The target is a NadR/Ttd14 AAA domain-containing protein from Chloroflexota. The site in question is a loop carrying polar and aromatic side chains, together with the helix and strand surfaces around it.

Target sequence: MSFKHDPPLIGIVGVCASGKTTLINELQRMGYSCRHIAQEHSYVQNMWQRLTNPDLLIYLAASYETTLTRRNINWTLHEYQVQLDRLQHAREQAHVHIDTNQRSAPEVLLTAKDHIDRFLSAQN

The starting design, a helical minibinder of 68 residues: GLSPANMKKLIDAEILIMKAKYNGGDDPELLRRAREVLGMSEADFAAAMAYEDDFDKFARRWEEWLNR

Backbone model:
């Protein structure tokens, strides 16, 4: 069994208001090694890989419309599209994609945890 | 926008800055290298580093500096 990190590292990416901070906080409380990667703000398409190179990358999907309903985020479709473009490489390479548009924060957590635990078990 | 050569410098500087920030603190050697890649004085670089968390703003400051 060969992970890149010890303990295995979980990376989380997604646009602003996709729920990254909440998910990361809860996974950390459960004892997972998990980090936010600010890919949505980077000029470098593979910054997530260069900085951390996580064992598992989770991409959180949220539509522009959903981001507007989740908090008092005052941003334009253009600003949202810029973040999506910066996330393209991470989205294509992510091991797990979670659609957050129809899921609550607890549901996103349970989904992520199931994927993480299956990944960690499959490496035995 | 930026020429291909200047875009490469900006990308190289972002990598160095982000590594300095996330590899156990503000590694001064990596930051010095980033400053040298961009050709900025210590004072101008320090001012641009106020925007390290929003690299679009950092890049705008550098582009303005290049064009002054």
């Amino acid at each position: 069994m060969s992970f890149k990190h010890d303990p295995p590292l979980i990376g989380i990416v997604g646009v602003c208001a996709s729920g990254k901070t909440t998910l990361i906080n809860e996974l950390q409380r459960m004892g997972y090694s998990c980090r936010h990667i600010a890919q949505e703000h980077s000029y470098v398409q593979n910054m997530w890989q260069r900085l951390t190179n996580p064992d598992l990358l989770i991409y959180l999907a949220a539509s522009y419309e959903t981001t507007l309903t989740r908090r008092n985020i005052n941003w334009t479709l253009h600003e949202y599209q810029v973040q999506l473009d910066r996330l393209q490489h991470a989205r294509e390479q992510a091991h797990v994609h979670i659609d957050t548009n129809q899921r609550s924060a607890p549901e996103v957590l349970l989904t992520a945890k199931d994927h993480i635990d299956r990944f960690l078990s499959a490496q035995n | 926008g930026l020429s291909p050569a200047n875009m490469k410098k900006l990308i190289d500087a972002e990598i160095l800055i982000m590594k300095a920030k996330y590899n156990g603190g503000d590694d001064p050697e990596l930051l010095r290298r980033a400053r040298e890649v961009l050709g900025m004085s210590e004072a101008d670089f320090a001012a641009a580093m106020a925007y390290e968390d929003d690299f679009d703003k950092f890049a705008r400051r550098w582009e303005e500096w290049l064009n002054r």

Every structure and binding outcome here comes from computation rather than experiment. Each candidate makes one or more swaps in the parent sequence, meaning the best binder so far.

At the start, the binder's first helix lays Leu10 against target Tyr43, Ile11 against Val44, and Met18 against Met47 and Leu51. Binder Glu14 hydrogen-bonds to target Ser42 and the backbone of Tyr43, while touching Met47. From the fourth helix, Phe55 and Ala59 rest on target Tyr43, and Asp56 hydrogen-bonds to it and forms a salt bridge with target Arg86.

The first candidate is Glu14Thr, and predicted binding is much weaker. The binder no longer has a reliable placement on the target. Threonine is probably too short to reach target Ser42 and the Tyr43 backbone as glutamate does.

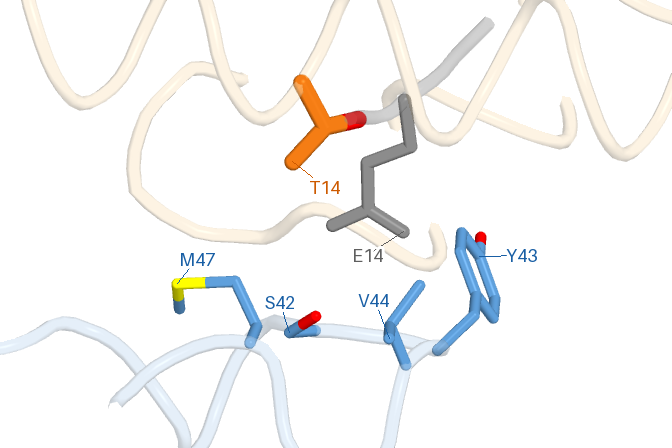
Glu14Thr, with the old side chain in gray, the new one in orange, and target Ser42, Tyr43, Val44 and Met47 in blue. Here and below, any dashes link polar atoms that lie close in one sampled model; the text counts only contacts that most of the models share.

Combining Glu14Ser, Met18Tyr, Tyr22Trp and Asp53Leu has a negative predicted effect. The pose becomes uncertain. Serine also lacks glutamate's reach, though the larger rings near target Leu51 could contribute.

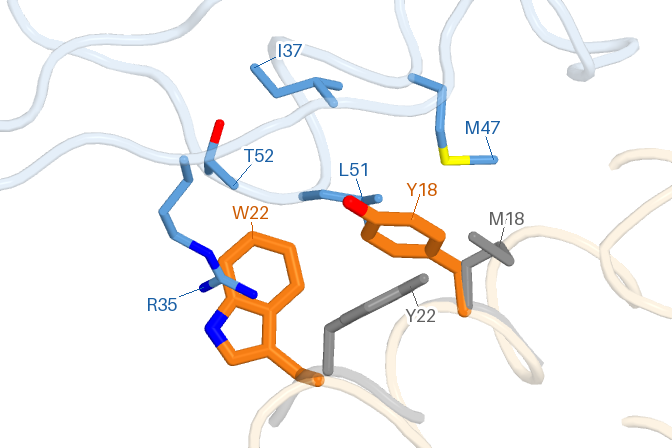
Met18Tyr and Tyr22Trp, overlaid on the parent's pose near target Arg35, Met47, Leu51 and Thr52.

With Glu14Pro, Phe55Tyr and Ala59Asp, predicted binding is far weaker. No dependable complex emerges. Proline removes the hydrogen-bonding side chain and tends to disrupt helices, while aspartate puts a charge where alanine meets target Tyr43. Either could be costly.

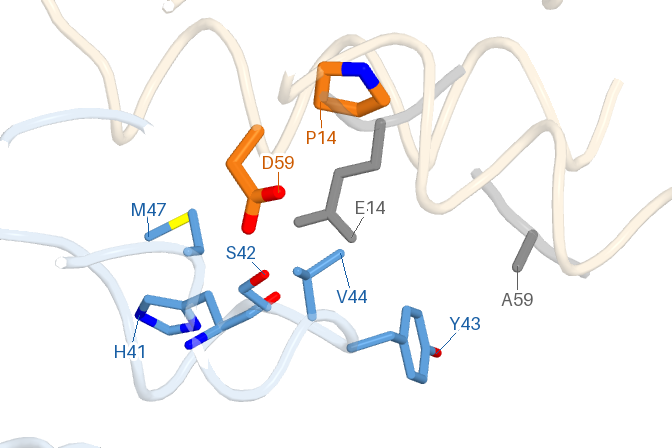
Glu14Pro and Ala59Asp beside target His41, Ser42 and Tyr43.

Next come Glu14His, Met18His, Lys19Gln and Ala59Val, whose predicted effect is strongly negative. The binder's position is unresolved. The histidines plausibly replace neither glutamate's hydrogen bonds nor methionine's greasy contact with target Met47 and Leu51.

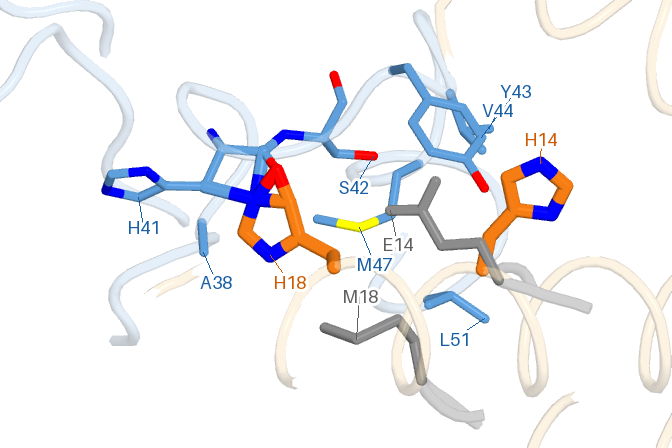
Glu14His and Met18His near target Ser42, Tyr43, Met47 and Leu51.

Glu52Ala, in the binder's third helix, makes predicted binding much stronger. Neither side chain keeps a steady contact with the target, but nearby binder Asp54 now settles against target His41. Alanine may steady the helix or relieve repulsion in an acidic stretch, although the contacts alone hardly explain so large a gain. This becomes the parent sequence.

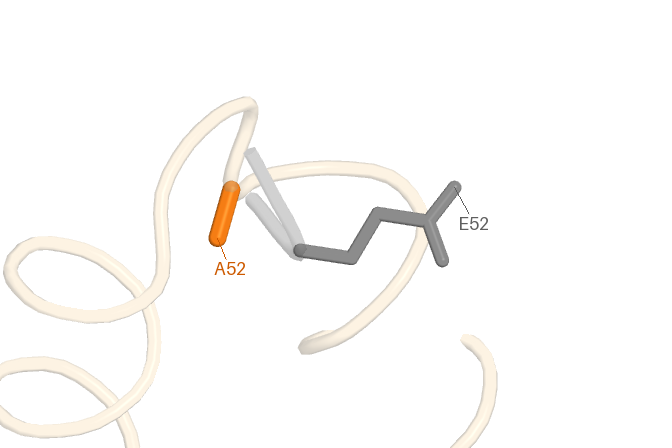
Glu52Ala, with the old binder overlaid on the new pose and no target residue close enough to draw.

A candidate with Ile11Met, Glu14Met, Met18Asn and Asp54Met gives much weaker predicted binding. It has no trustworthy pose. Methionine at 14 offers length without a carboxylate, which suggests that reach is not enough, but the other swaps also alter residues touching target Val44, Leu51 and His41.

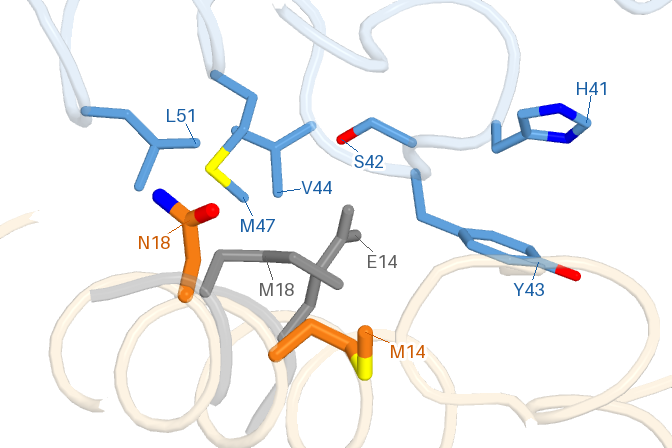
Glu14Met and Met18Asn, placed on the parent's pose by target Ser42, Tyr43, Met47 and Leu51.

For Met7Val, Asp54Asn and Ala59Val, the predicted effect is negative. Binder Met7 reaches target Tyr43 in the parent, and the shorter valine loses that contact. Asn54 and Val59 keep their predecessors' partners, while binder Asp56 shifts its hydrogen bond from target Tyr43 to His41. A looser hold on Tyr43 is a likely cause.

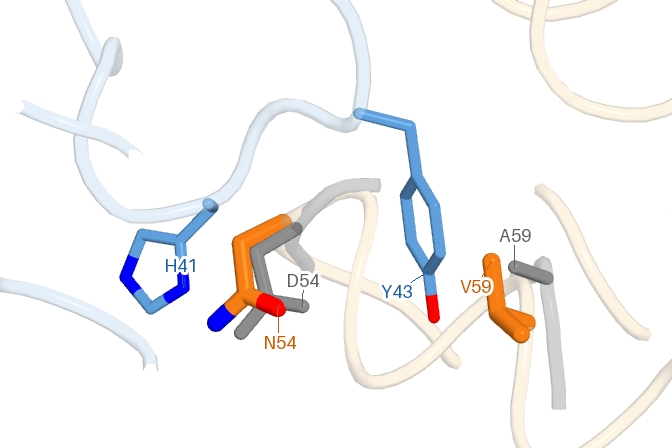
Asp54Asn and Ala59Val with target His41 and Tyr43.

Met18Trp alone leaves predicted binding about the same. The broad indole ring keeps target Met47 and Leu51 and extends to Ala38, His41 and Ser42. Binder Asp56 gains packing against target Tyr43, but Asp54 slips off His41, perhaps cancelling the benefit. The parent sequence stays as it is.

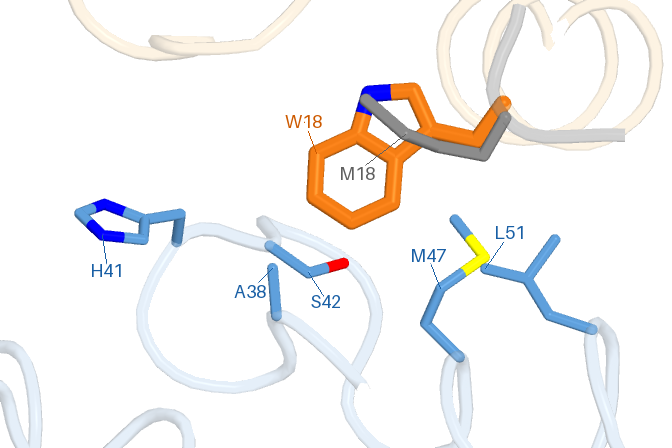
Met18Trp among target Ala38, His41, Ser42, Met47 and Leu51.

Pro4Ala, Glu14His and Met18His together have a large negative predicted effect. The docking is again uncertain. Since binder Pro4 has no lasting target contact, suspicion falls on the histidine pair, which also appears in an earlier loss.

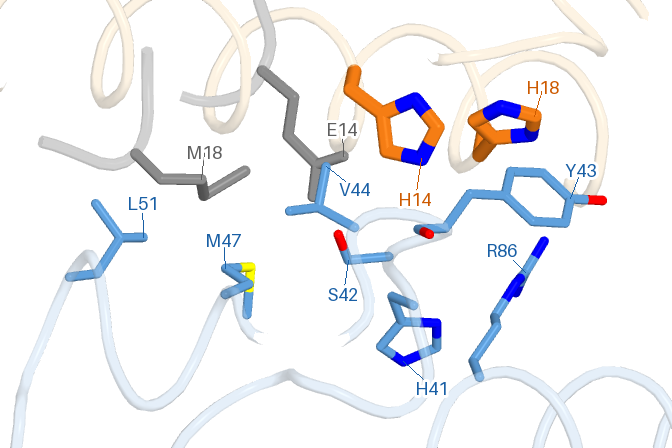
Glu14His and Met18His alongside target His41, Ser42, Tyr43 and Met47.

After Glu14Ala, Ile15Val, Met18Arg and Tyr22Gln, predicted binding is far weaker. No clear pose remains. In the parent, binder Ile15 lies against target Val44 and Arg50, and Tyr22 against Arg35 and Thr52. The swaps thus rework much of the first helix's contact face, removing the carboxylate at 14 and putting a charge opposite a hydrophobic patch.

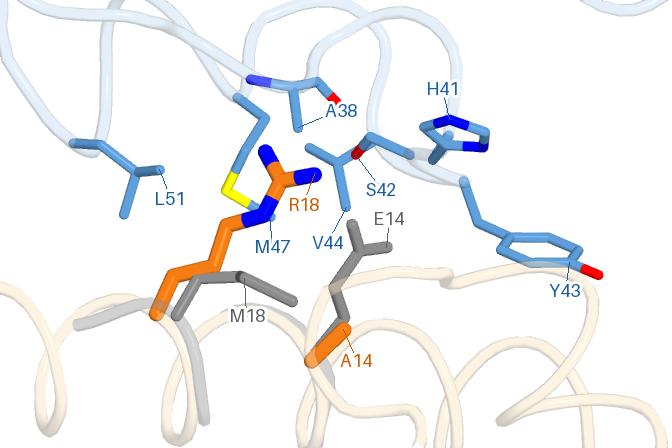
Glu14Ala and Met18Arg, superimposed on the parent's pose near target Ser42, Met47 and Leu51.

The predicted effect of Glu14Trp, Tyr22Gln, Asp54Asn and Asp56Tyr is strongly negative. The binder cannot be placed reliably. Tryptophan may crowd the spot beside target Ser42, and tyrosine cannot reproduce binder Asp56's salt bridge with target Arg86.

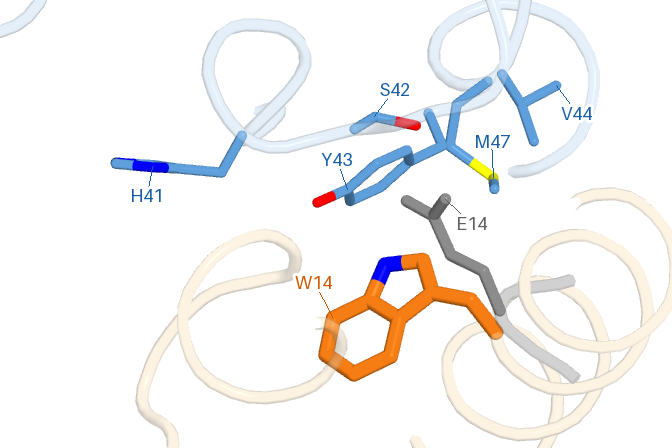
Glu14Trp on the parent's pose, with target His41, Ser42, Tyr43, Val44 and Met47.

Met18Trp returns alongside Asn23Asp, Phe55Met and Arg61His, and predicted binding is stronger. Trp18 again spans the target's loop and hydrophobic patch. Met55 touches target Tyr43 as phenylalanine did, and its backbone now hydrogen-bonds to Tyr43 and to the backbone of His41. Binder Asp54 also gains a hydrogen bond to target His41, while Ile15 loses touch with Arg50.

Binder positions 23 and 61 make no steady target contact, and Trp18 alone is neutral, so the new bonds around 54 and 55 are an appealing explanation, though no swap can take sole credit. All four enter the parent sequence.

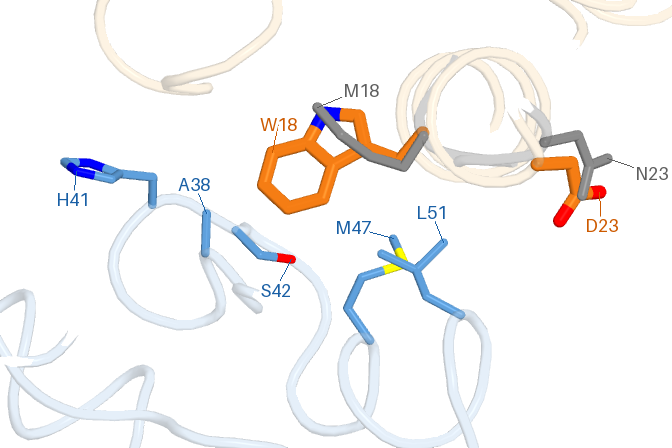
Met18Trp and Asn23Asp, shown with target Ala38, His41, Ser42, Met47 and Leu51.

Ile15Ser, Lys19Glu and Asp54Glu make predicted binding much weaker. With the pose in doubt, the reasons are tentative. Serine may give up hydrophobic contact with target Val44, and the longer acid at 54 may misalign the bond to target His41. The charge reversal at 19 affects a residue that only grazes target Arg50 and Leu51.

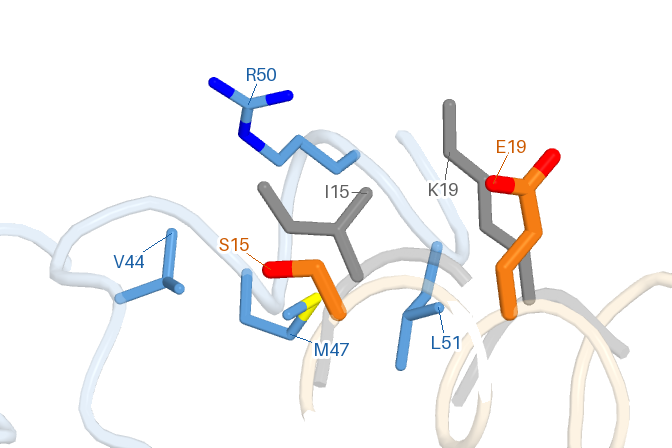
Ile15Ser and Lys19Glu, overlaid on the parent's pose by target Val44, Met47, Arg50 and Leu51.

The single swap Met55Leu has a large negative predicted effect. Leucine still touches target Tyr43, but its backbone loses the hydrogen bonds to His41 and Tyr43. A new backbone hydrogen bond between binder Tyr22 and target Arg35 does not make up for it. Phenylalanine at 55 also lacks those bonds, suggesting that flexible, unbranched methionine lets the main chain sit closer.

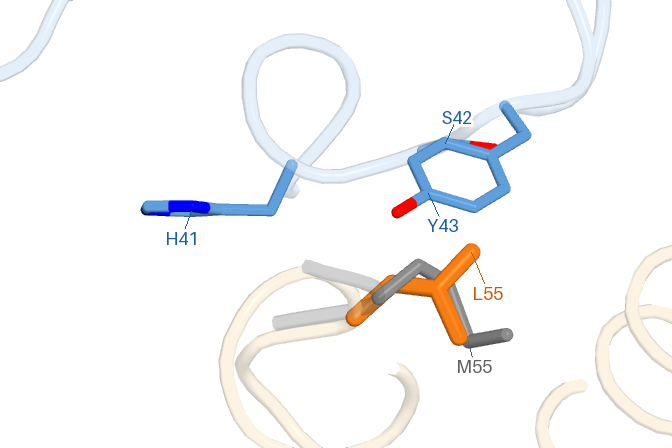
Met55Leu next to target His41, Ser42 and Tyr43.

With Lys19Phe, Tyr22Ser and Ala59Trp, predicted binding comes out far weaker. No convincing arrangement is found. In the parent, binder Tyr22 hydrogen-bonds to target Arg35 and leans on Leu51 and Thr52, a span serine is unlikely to cover. Tryptophan at 59 may also be too bulky beside target Tyr43.

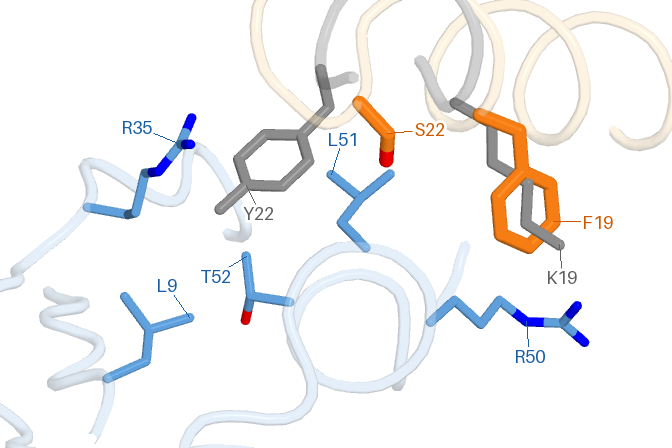
Tyr22Ser and Lys19Phe, set on the parent's pose near target Arg35, Arg50, Leu51 and Thr52.

For Asn6Gln, Met7Leu and Trp62Tyr, the predicted effect is positive. Leu7 rests on target Tyr43 just as methionine did, and the other two positions have no steady target contact before or after. Leucine may fit the ring better, but the contacts do not reveal the reason. The parent sequence takes on all three swaps.

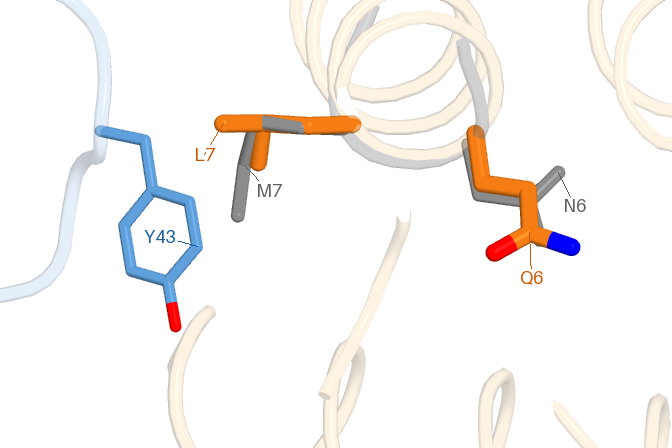
Met7Leu and Asn6Gln with target Tyr43.

Leu7Arg, Glu14His and Trp18His yield much weaker predicted binding. The complex is poorly defined. Besides removing glutamate's carboxylate, the swaps shrink the ring at 18 and put a charge in place of a hydrophobic partner of target Tyr43, so the damage may be shared.

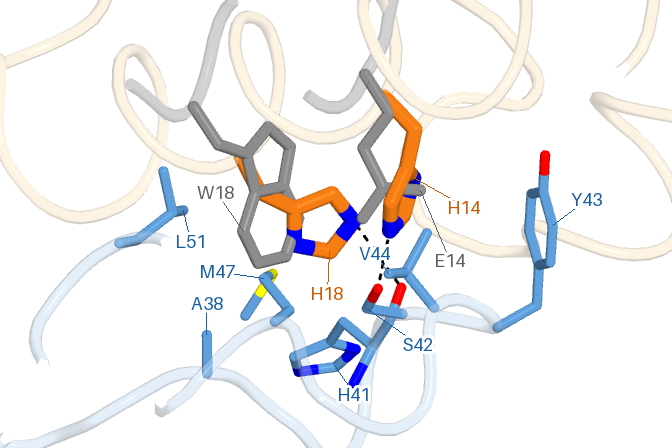
Trp18His and Glu14His amid target His41, Ser42, Tyr43, Met47 and Leu51.

Glu64Ala has an essentially neutral predicted effect. This fourth-helix position holds no steady target contact with either side chain, and the swap is not kept. Replacing a noncontacting glutamate with alanine evidently does not help everywhere.

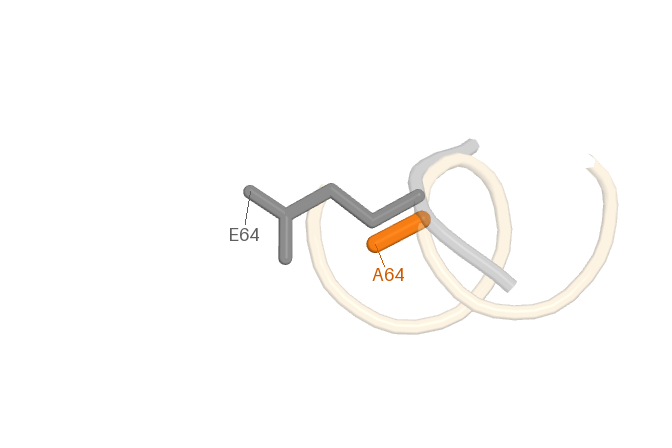
Glu64Ala, with no target residue near enough to show.

The candidate bearing Glu14Lys, Trp18Tyr, Lys19Arg and Tyr22Leu has a strongly negative predicted effect. Its placement is unreliable. Lysine reverses the charge at 14 and cannot accept glutamate's hydrogen bonds, while leucine at 22 has no polar group to offer target Arg35. Both plausibly contribute.

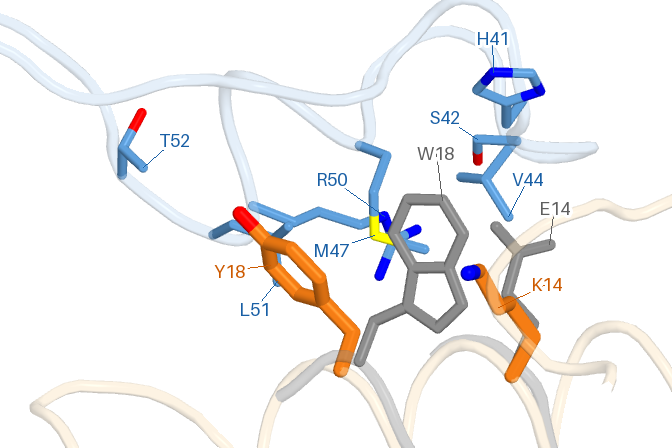
Trp18Tyr and Glu14Lys, overlaid on the parent's pose near target His41, Ser42, Met47 and Leu51.

The best design overall carries Asn6Gln, Met7Leu, Met18Trp, Asn23Asp, Glu52Ala, Phe55Met, Arg61His and Trp62Tyr. Its interface is confidently modelled, and its predicted binding is much stronger than that of the starting design.

Final sequence: GLSPAQLKKLIDAEILIWKAKYDGGDDPELLRRAREVLGMSEADFAAAMAYADDMDKFARHYEEWLNR

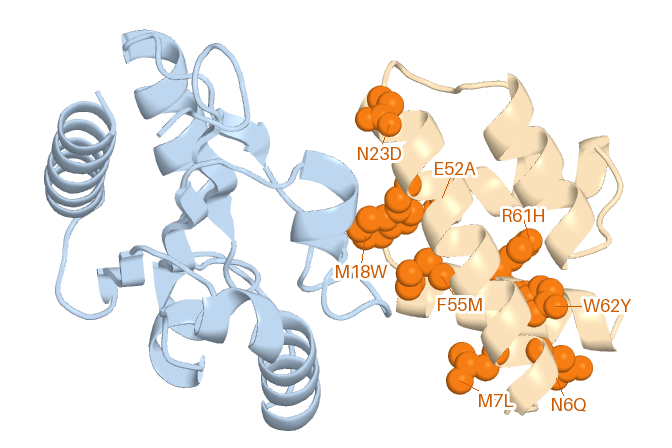
The whole final complex, with the target in pale blue, the binder in pale orange, and side chains that differ from the start as orange spheres.

The predictions favor a binder that hydrogen-bonds to the target's His41 to Tyr43 loop and surrounds those bonds with hydrophobic packing. Binder position 14 calls for glutamate, reaching target Ser42 and the Tyr43 backbone. Every candidate that replaces it fares worse, although only threonine is tested alone. Position 55 favors methionine, with its backbone bonded to the same loop. On either side of it, Asp54 engages target His41, and Asp56 engages Tyr43 and Arg86.

Around that core, the favored design encloses target Tyr43 with Leu7, Leu10 and a small Ala59, and covers target Val44 with Ile15. It sets methionine or tryptophan at 18 against target Met47 and Leu51, and meets target Arg35 with Tyr22. Alanine is strongly preferred to glutamate at 52, despite making no steady contact. The clearest things to avoid are losing Glu14 and putting leucine at 55. Candidates with several swaps also caution against shrinking 7, 15 or 22, placing polar residues at 18, and adding bulk or charge at 59.